# Redesigning a nanobody against a bacterial thioredoxin domain-containing protein

Our target was a bacterial thioredoxin domain-containing protein, with this sequence: MRRLPPVTLKMPDGAPFTPDWRRYAVTVVAMLHDSNCHVCRAHCRLYAAAKERLAEWDANLLLVWRGSKVPNGCEGVLDESGAARRAWLDGDAAGVLLVDRNGVVVRHWNASGKGFPSVEEVLAAVKHAVLQCPE

The starting nanobody, numbered sequentially like the target: QVQLQESGGGLVQAGGSLRLSCAASGRSSIPRRMGWYRQAPGKERELVATIRGDGITKYADSVRGRFTIARDNAKNTVYLQMNSLNPEDTAVYYCNADIYRSGYPEYEDYWGQGTQVTVSS

Co-folded model of the target and the binder:
């Protein structure tokens, strides 16, 4: 299992942001295309609507946009240079990672072709991961 | 803005019981985690108990079996039932909640002002 190297992302206001994996049992990291991707804009809302369901499993959601802008109606942080993509996605342009509290990737969905996993698929994987590492 | 308000502290004889309450105002979101910490004079703040949204609890060894944490998600309220109190339990007890903040990538920690518990011998 691969451990994510640290990468500094940007908040929409320009402030640096580095995830703290240790705060949560798992983090769902949705590495989206840029702000012009209609599929990504639809999924940012679907994933964000699931935050309370994720929180019931001690899970966080991190939405990461390529480029310098978070689309209107969405939230997230910025991978402006693509550094997080190169370090975390191992060649994919977009994807969803499930990251445990040690920064280890326990699930990886490729979404370069815009085939993002459903909310239900993600929640099932979160539940499975949390039940295998009870704390 | 979310505010946490503790109640139920006071003076109690050793062997007695108290029930602390903490209500979150200004929000309807269910906290990811709520808990109680305490700080005795001259000591650092220490964890007493936490409870997650799914009901999983965690206790400090010094209170296990004597204290019970519970939450009422409909009221965004956490309770600490403290039984078999002894003078070493004397401290200011602080409520803590880890609550979703819209537009931010991390949950935010909130703290109450504290409520004094004094256990006399």
């Amino acid at each position: 299992m691969r451990r994510l190297p640290p990468v500094t992302l940007k908040m929409p206001d320009g402030a640096p942001f580095t995830p703290d994996w240790r705060r949560y049992a798992v983090t769902v990291v949705a590495m989206l295309h840029d702000s012009n991707c209609h599929v990504c804009r639809a999924h940012c809302r679907l994933y964000a609507a699931a935050k309370e369901r994720l929180a019931e499993w001690d899970a966080n959601l991190l939405l990461v946009w390529r480029g310098s802008k978070v689309p209107n109606g969405c939230e997230g942080v910025l991978d402006e240079s693509g550094a997080a993509r190169r370090a975390w996605l191992d060649g994919d342009a977009a994807g969803v990672l499930l990251v445990d509290r040690n920064g280890v990737v326990v699930r990886h969905w490729n979404a370069s072709g815009k085939g993002f996993p459903s909310v239900e698929e993600v929640l099932a994987a979160v539940k499975h991961a949390v039940l295998q590492c009870p704390e | 803005q979310v505010q946490l308000q503790e109640s139920g502290g006071g003076l109690v004889q050793a062997g007695g019981s108290l029930r602390l309450s903490c209500a979150a105002s200004g929000r309807s979101s269910i906290p990811r985690r709520m808990g109680w910490y305490r700080q005795a004079p001259g000591k650092e703040r220490e964890l007493v108990a936490t409870i997650r949204g799914d009901g999983i609890t965690k206790y400090a060894d010094s209170v296990r079996g004597r204290f019970t944490i519970a939450r009422d998600n409909a009221k965004n309220t956490v309770y600490l039932q403290m039984n078999s109190l002894n003078p070493e339990d004397t401290a200011v007890y602080y409520c803590n909640a880890d609550i979703y903040r819209s537009g931010y990538p991390e949950y935010e920690d909130y703290w109450g002002q504290g409520t004094q518990v004094t256990v006399s011998s």

All the structures and binding outcomes here were computed, not measured.

## R52K+D98E+E106I

We began with R52K+D98E+E106I, and the prediction was a large loss against the starting design, our reference. In that design, the binder's Arg52 in CDR2 formed a salt bridge with the target's Asp58, while Asp98 and Glu106 in CDR3 paired with the target's Arg23. The mutant had no reliable binding pose, and we couldn't yet assign blame to any one change.

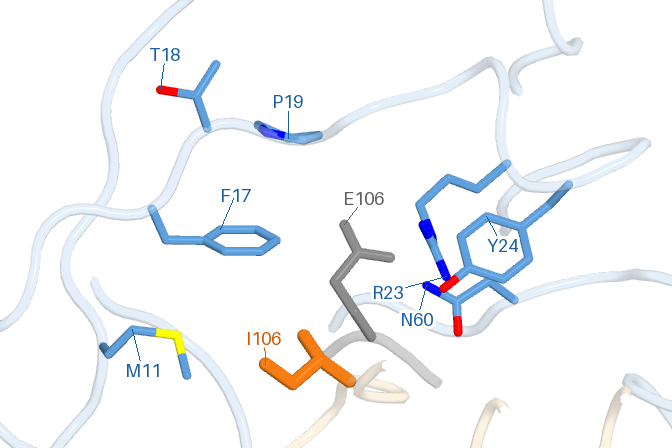
E106I near the target's Phe17, Arg23 and Tyr24, with the old side chain gray, the new one orange and target residues blue. Only one of the repeated predictions is pictured each time, with dashes for its possible hydrogen bonds; some don't hold up in repeat predictions, and the text doesn't count them.

## E106T

E106T alone was predicted to be strongly deleterious. Besides pairing with Arg23, the binder's glutamate had lain against the target's Phe17 and Tyr24, hydrogen-bonding to Tyr24 and the Asp20 backbone. With threonine, the pose was again uncertain. Like isoleucine, it is uncharged and branches next to the backbone, and either feature might have been the trouble.

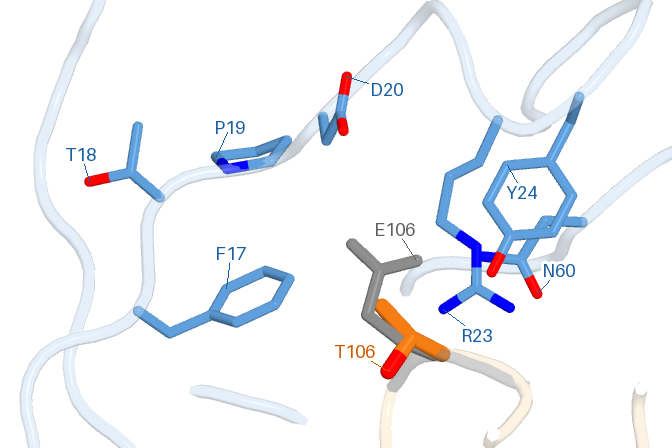
E106T beside the target's Phe17, Asp20, Arg23 and Tyr24.

## E106D

What about E106D? It was predicted to be neutral. Aspartate lost the bond to the target's Asp20 backbone but kept the Phe17 contact, the Arg23 salt bridge and the Tyr24 hydrogen bond. That suggested the carboxylate mattered more than the side chain's length. We kept glutamate.

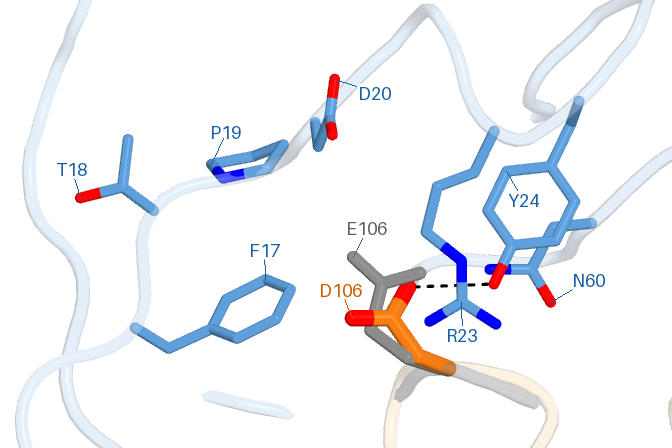
E106D with the target's Phe17, Arg23 and Tyr24.

## R52Q+D54K+G103E

R52Q+D54K+G103E brought neither a predicted gain nor a loss. In CDR2, Gln52 gave up the salt bridge to the target's Asp58. Lys54 made one with the target's Glu56, which aspartate had only grazed, and rested against Trp57. In CDR3, Glu103 stayed peripheral, like the glycine before it. The effects may have cancelled, and the reference stood.

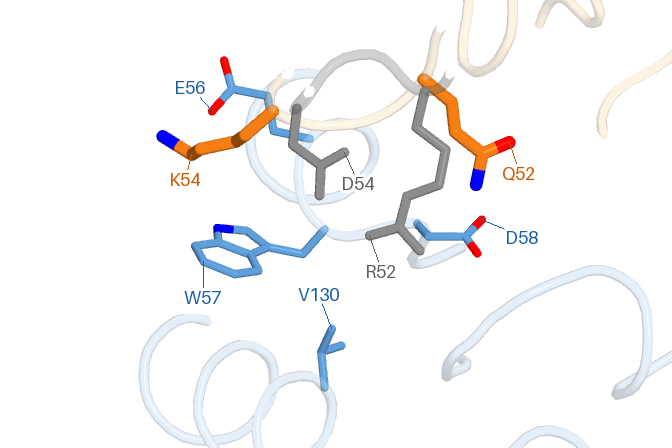
D54K and R52Q facing the target's Glu56, Trp57 and Asp58.

## Y100R

Y100R, in CDR3, was predicted to improve binding. Tyrosine had hydrogen-bonded to the target's Lys51 and Glu75. Arginine formed a salt bridge with Glu75 and hydrogen-bonded to the target's Asn60 and Leu61 backbone. Its charge and long reach apparently outweighed the nearby positive charge of Lys51. Notice, too, that the binder's Glu106 lost its Arg23 salt bridge, so that pairing seemed dispensable. This became the reference.

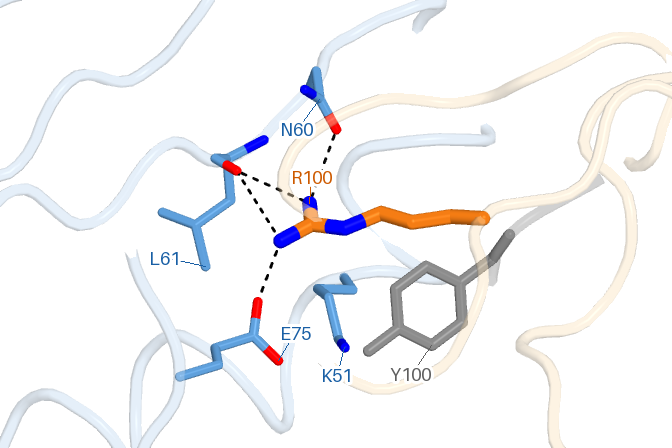
Y100R among the target's Lys51, Asn60, Leu61 and Glu75.

## Y107L

For Y107L, also in CDR3, the predicted loss was large. The binder's Tyr107 had packed against the target's Tyr24 and Asn60, with backbone hydrogen bonds to Arg23 and Tyr24. Leucine yielded no dependable pose, so hydrophobic bulk alone seemed a poor substitute for a flat ring with a polar group.

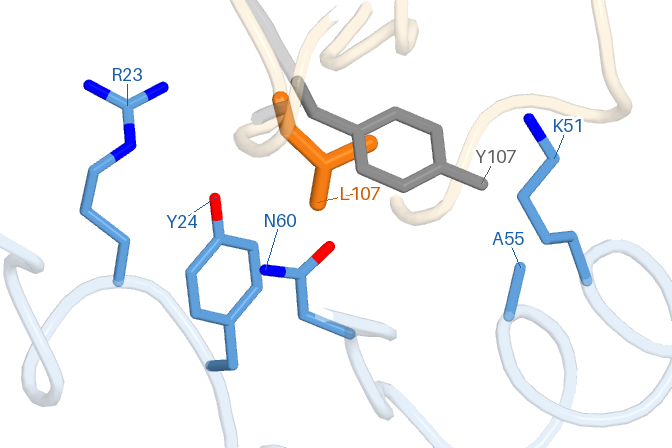
Y107L near the target's Arg23, Tyr24 and Asn60.

## R52K+D54H

Returning to CDR2, R52K+D54H was predicted to be beneficial. The binder's Arg52 no longer held a steady contact in the reference, and lysine restored the Asp58 salt bridge, despite approaching the target's Arg101. His54 hydrogen-bonded to the target's Glu56 backbone and lay against Trp57 and Val130. Removing an aspartate from beside acidic Glu56 may also have helped. We couldn't separate the two changes, and both went forward.

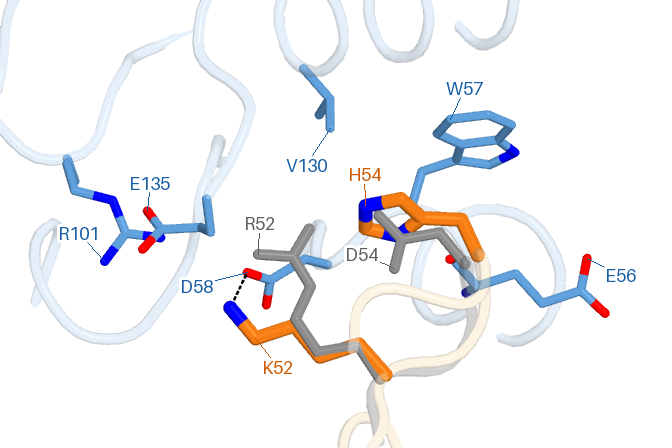
D54H and R52K by the target's Glu56, Trp57, Asp58 and Val130, with the old binder superimposed on the new pose.

## Y107D

Y107D was predicted to impair binding. Aspartate kept the backbone bonds to the target's Arg23 and Tyr24, and even added a side-chain hydrogen bond to Tyr24. But it no longer packed against Asn60, and elsewhere the binder's His54 and Arg100 each lost a bond to the target's backbone. Perhaps this small side chain couldn't brace the interface as a ring did.

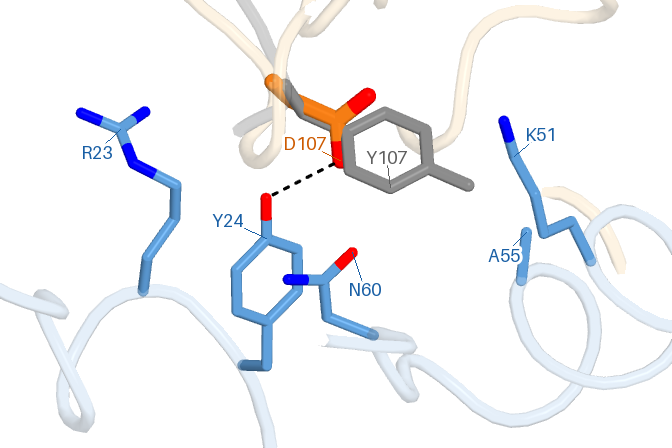
Y107D beside the target's Arg23, Tyr24 and Asn60.

## P31V+Y107D

P31V+Y107D also gave a predicted loss. Neither proline nor valine at position 31, in CDR1, touched the target consistently, and Asp107 behaved as before. The binder's Arg32 and Lys52 also lost their packing against the target's Asp58. Valine had not rescued the aspartate, and the reference remained.

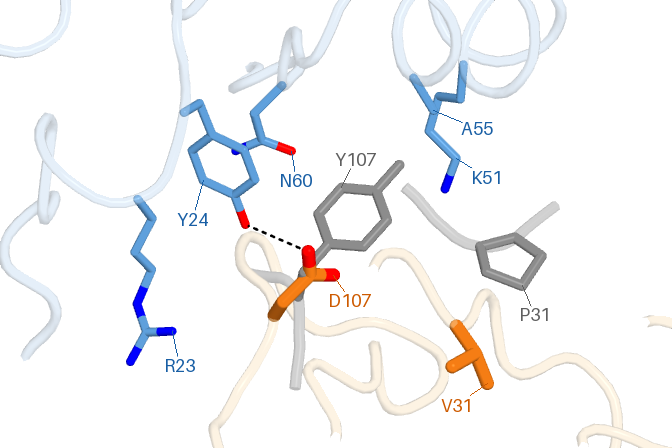
Y107D, from the P31V+Y107D mutant, with the target's Arg23, Tyr24 and Asn60.

## Y107Q

Y107Q was predicted to impair binding severely. Glutamine retained the backbone bonds and touched the target's Tyr24, but it offered neither tyrosine's ring nor aspartate's extra hydrogen bond. Its flexibility may have hurt too, though the contacts didn't fully explain so large a drop.

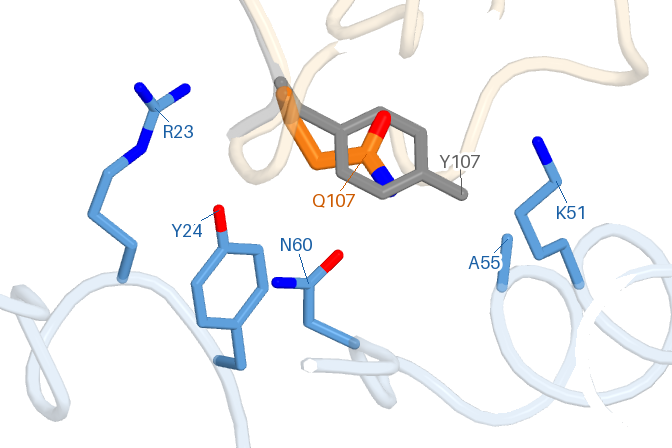
Y107Q next to the target's Arg23 and Tyr24.

## R32K

R32K, in CDR1, was predicted to be deleterious. Lysine preserved the salt bridge to the target's Asp58, the hydrogen bond to the Arg23 backbone and the contact with Tyr24, but stopped packing against Arg23. Charge alone seemed insufficient: arginine's broad, flat guanidinium group probably filled this spot better.

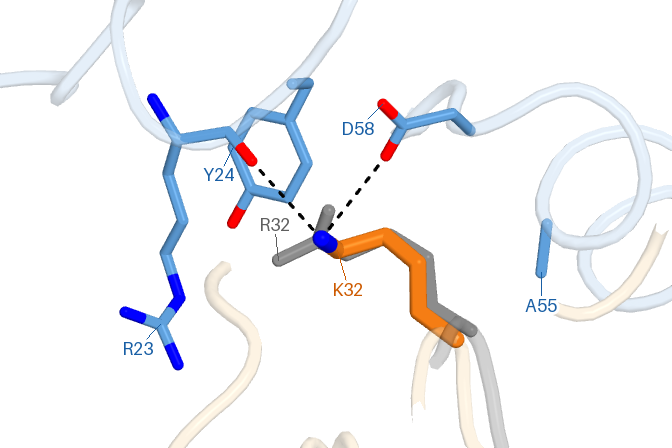
R32K among the target's Arg23, Tyr24 and Asp58.

## G53D

With G53D, in CDR2, came a large predicted loss. Glycine had only brushed the target's Glu56, yet the mutant had no convincing pose. Aspartate may have crowded the site, been repelled by the target's Glu56 and Asp58, or disturbed a turn that needed glycine.

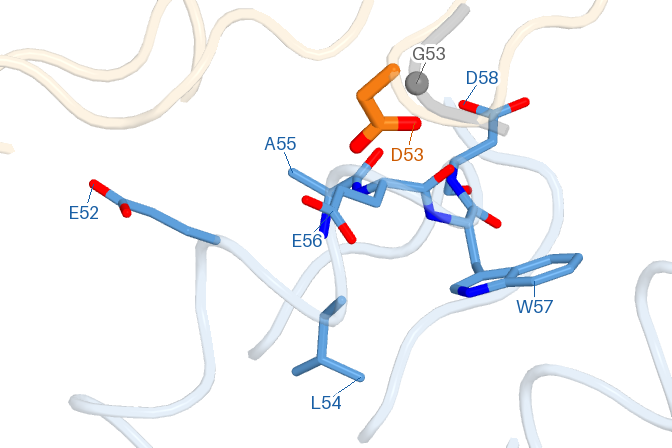
G53D near the target's Glu56, Trp57 and Asp58, with the mutant superimposed on the earlier design's pose.

## K52R+E106D+Y107D

K52R+E106D+Y107D was predicted to impair binding. Arg52 kept the Asp58 salt bridge and added one to the target's Glu135. However, Asp106 exchanged its bonds to the target's Asp20 and Tyr24 for one to Asn60, and Asp107 again removed the ring. Since Y107D had been unfavorable alone, it was the likeliest cause, and the extra salt bridge didn't save the mutant.

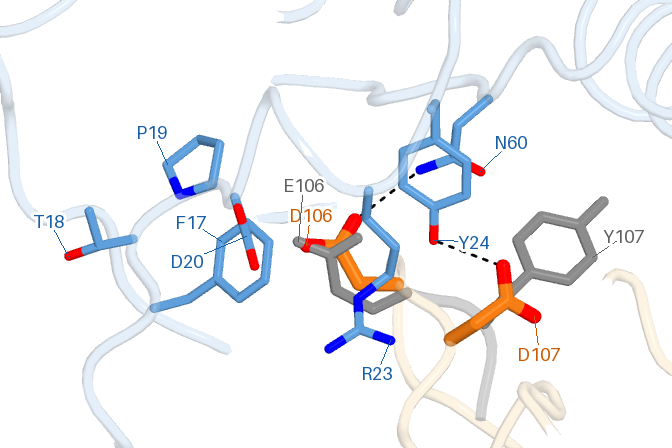
E106D and Y107D near the target's Phe17, Asp20, Tyr24 and Asn60.

## S29I+P31V+H54I

S29I+P31V+H54I produced a predicted gain. In CDR1, Ile29 and Val31 only skimmed the target's Glu52 and Ala55, respectively, although the binder's Ile30 between them gained contact with Lys51. Ile54 kept the backbone-to-backbone bond with the target's Glu56 and packed against Glu56 and Trp57, while letting go of Val130. Better nonpolar packing was a plausible reason, but no single change could take the credit. All three entered the reference.

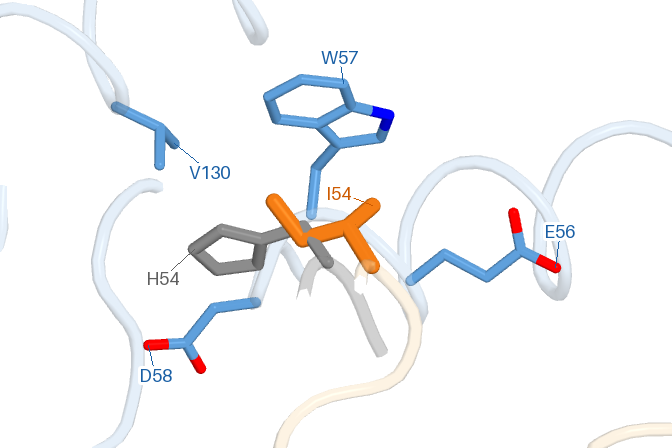
H54I against the target's Glu56 and Trp57.

## I30F+R101Y+E106D

The prediction for I30F+R101Y+E106D was a loss. Phe30 touched the target's Lys51 and Glu52 just as isoleucine had, and the binder's position 101 made no lasting contact with either side chain. Asp106 regained the Arg23 salt bridge but lost the Asp20 backbone bond and the packing against Tyr24. Since E106D had earlier been neutral, these contacts left the cause unclear.

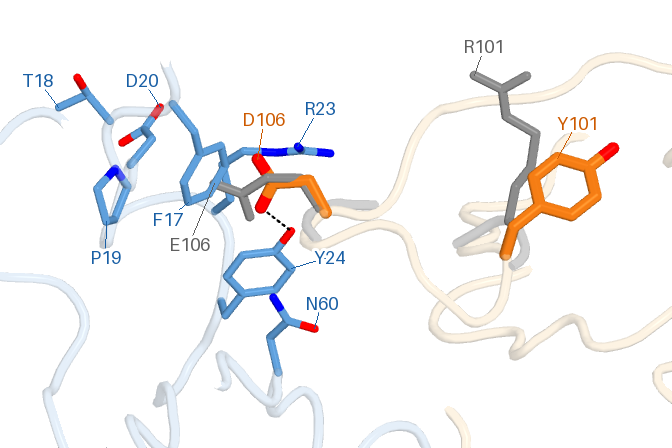
E106D and R101Y, shown with the target's Phe17, Asp20, Arg23 and Tyr24.

## P105W

P105W, in CDR3, was predicted to be highly deleterious. Proline had nestled against the target's Met11, Phe17 and Val77, with a backbone hydrogen bond to Asn60. Tryptophan kept all of that and also reached the target's Pro12 and Gly76. So why the loss? The contacts didn't say, but proline's compact, rigid ring may have held the loop in shape.

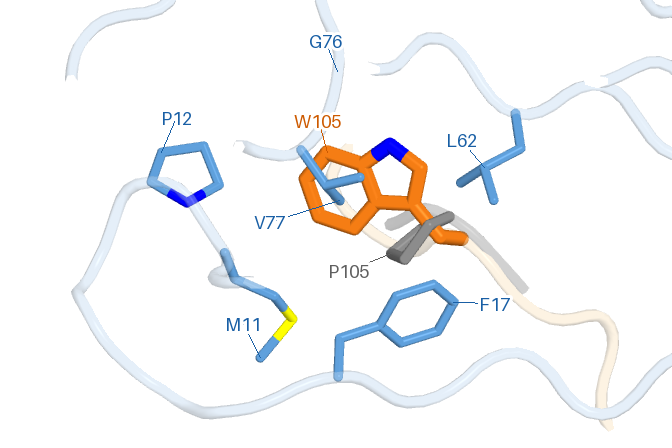
P105W among the target's Met11, Pro12, Phe17, Gly76 and Val77.

## Y107H

Y107H was predicted to be beneficial. Histidine kept the backbone bonds to the target's Arg23 and Tyr24, packed against Tyr24 and hydrogen-bonded to it, while the binder's Glu106 gave up its own bond to that residue. The Asn60 packing disappeared, so its absence was unlikely to explain the earlier losses here. Histidine seemed to combine tyrosine's flat ring with the hydrogen bond aspartate had made, and we kept it.

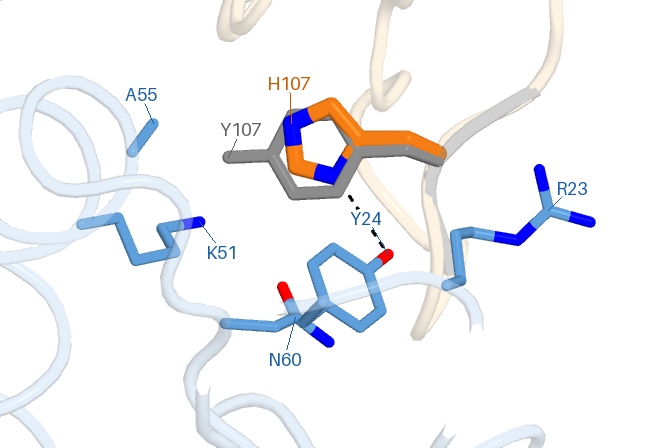
Y107H with the target's Arg23, Tyr24 and Asn60.

## The final design and what the predictions favored

That mutant was the best overall, with a confidently modelled interface and a large predicted gain over the start. It carried S29I+P31V+R52K+D54I+Y100R+Y107H.

Its sequence was: QVQLQESGGGLVQAGGSLRLSCAASGRSIIVRRMGWYRQAPGKERELVATIKGIGITKYADSVRGRFTIARDNAKNTVYLQMNSLNPEDTAVYYCNADIRRSGYPEHEDYWGQGTQVTVSS

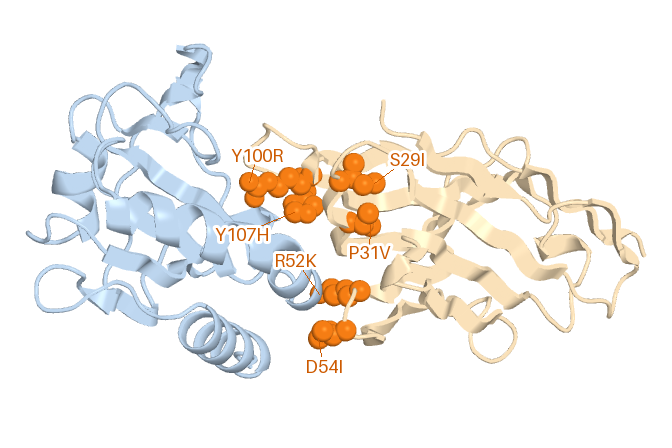
The final complex, with the target pale blue, the binder pale orange and side chains that differ from the start as orange spheres.

So what did this target want? In CDR3, the predictions favored arginine at 100, reaching the target's Glu75, Asn60 and Leu61, and proline at 105, against Met11, Phe17 and Val77. They favored an acidic side chain at 106, beside the target's Phe17 and Tyr24, and a ring at 107, preferably histidine hydrogen-bonding to Tyr24.

In CDR1 and CDR2, they favored arginine at 32, paired with the target's Asp58, and glycine at 53. The best design also had Lys52 bridging to Asp58, Ile54 against Glu56 and Trp57, and Ile30 against Lys51 and Glu52, although none of these was tested alone.

The predictions argued against lysine at 32, aspartate at 53, tryptophan at 105, threonine and probably isoleucine at 106, and leucine, glutamine or aspartate at 107. More contacts did not ensure a predicted gain, and shape appeared to count as much as charge.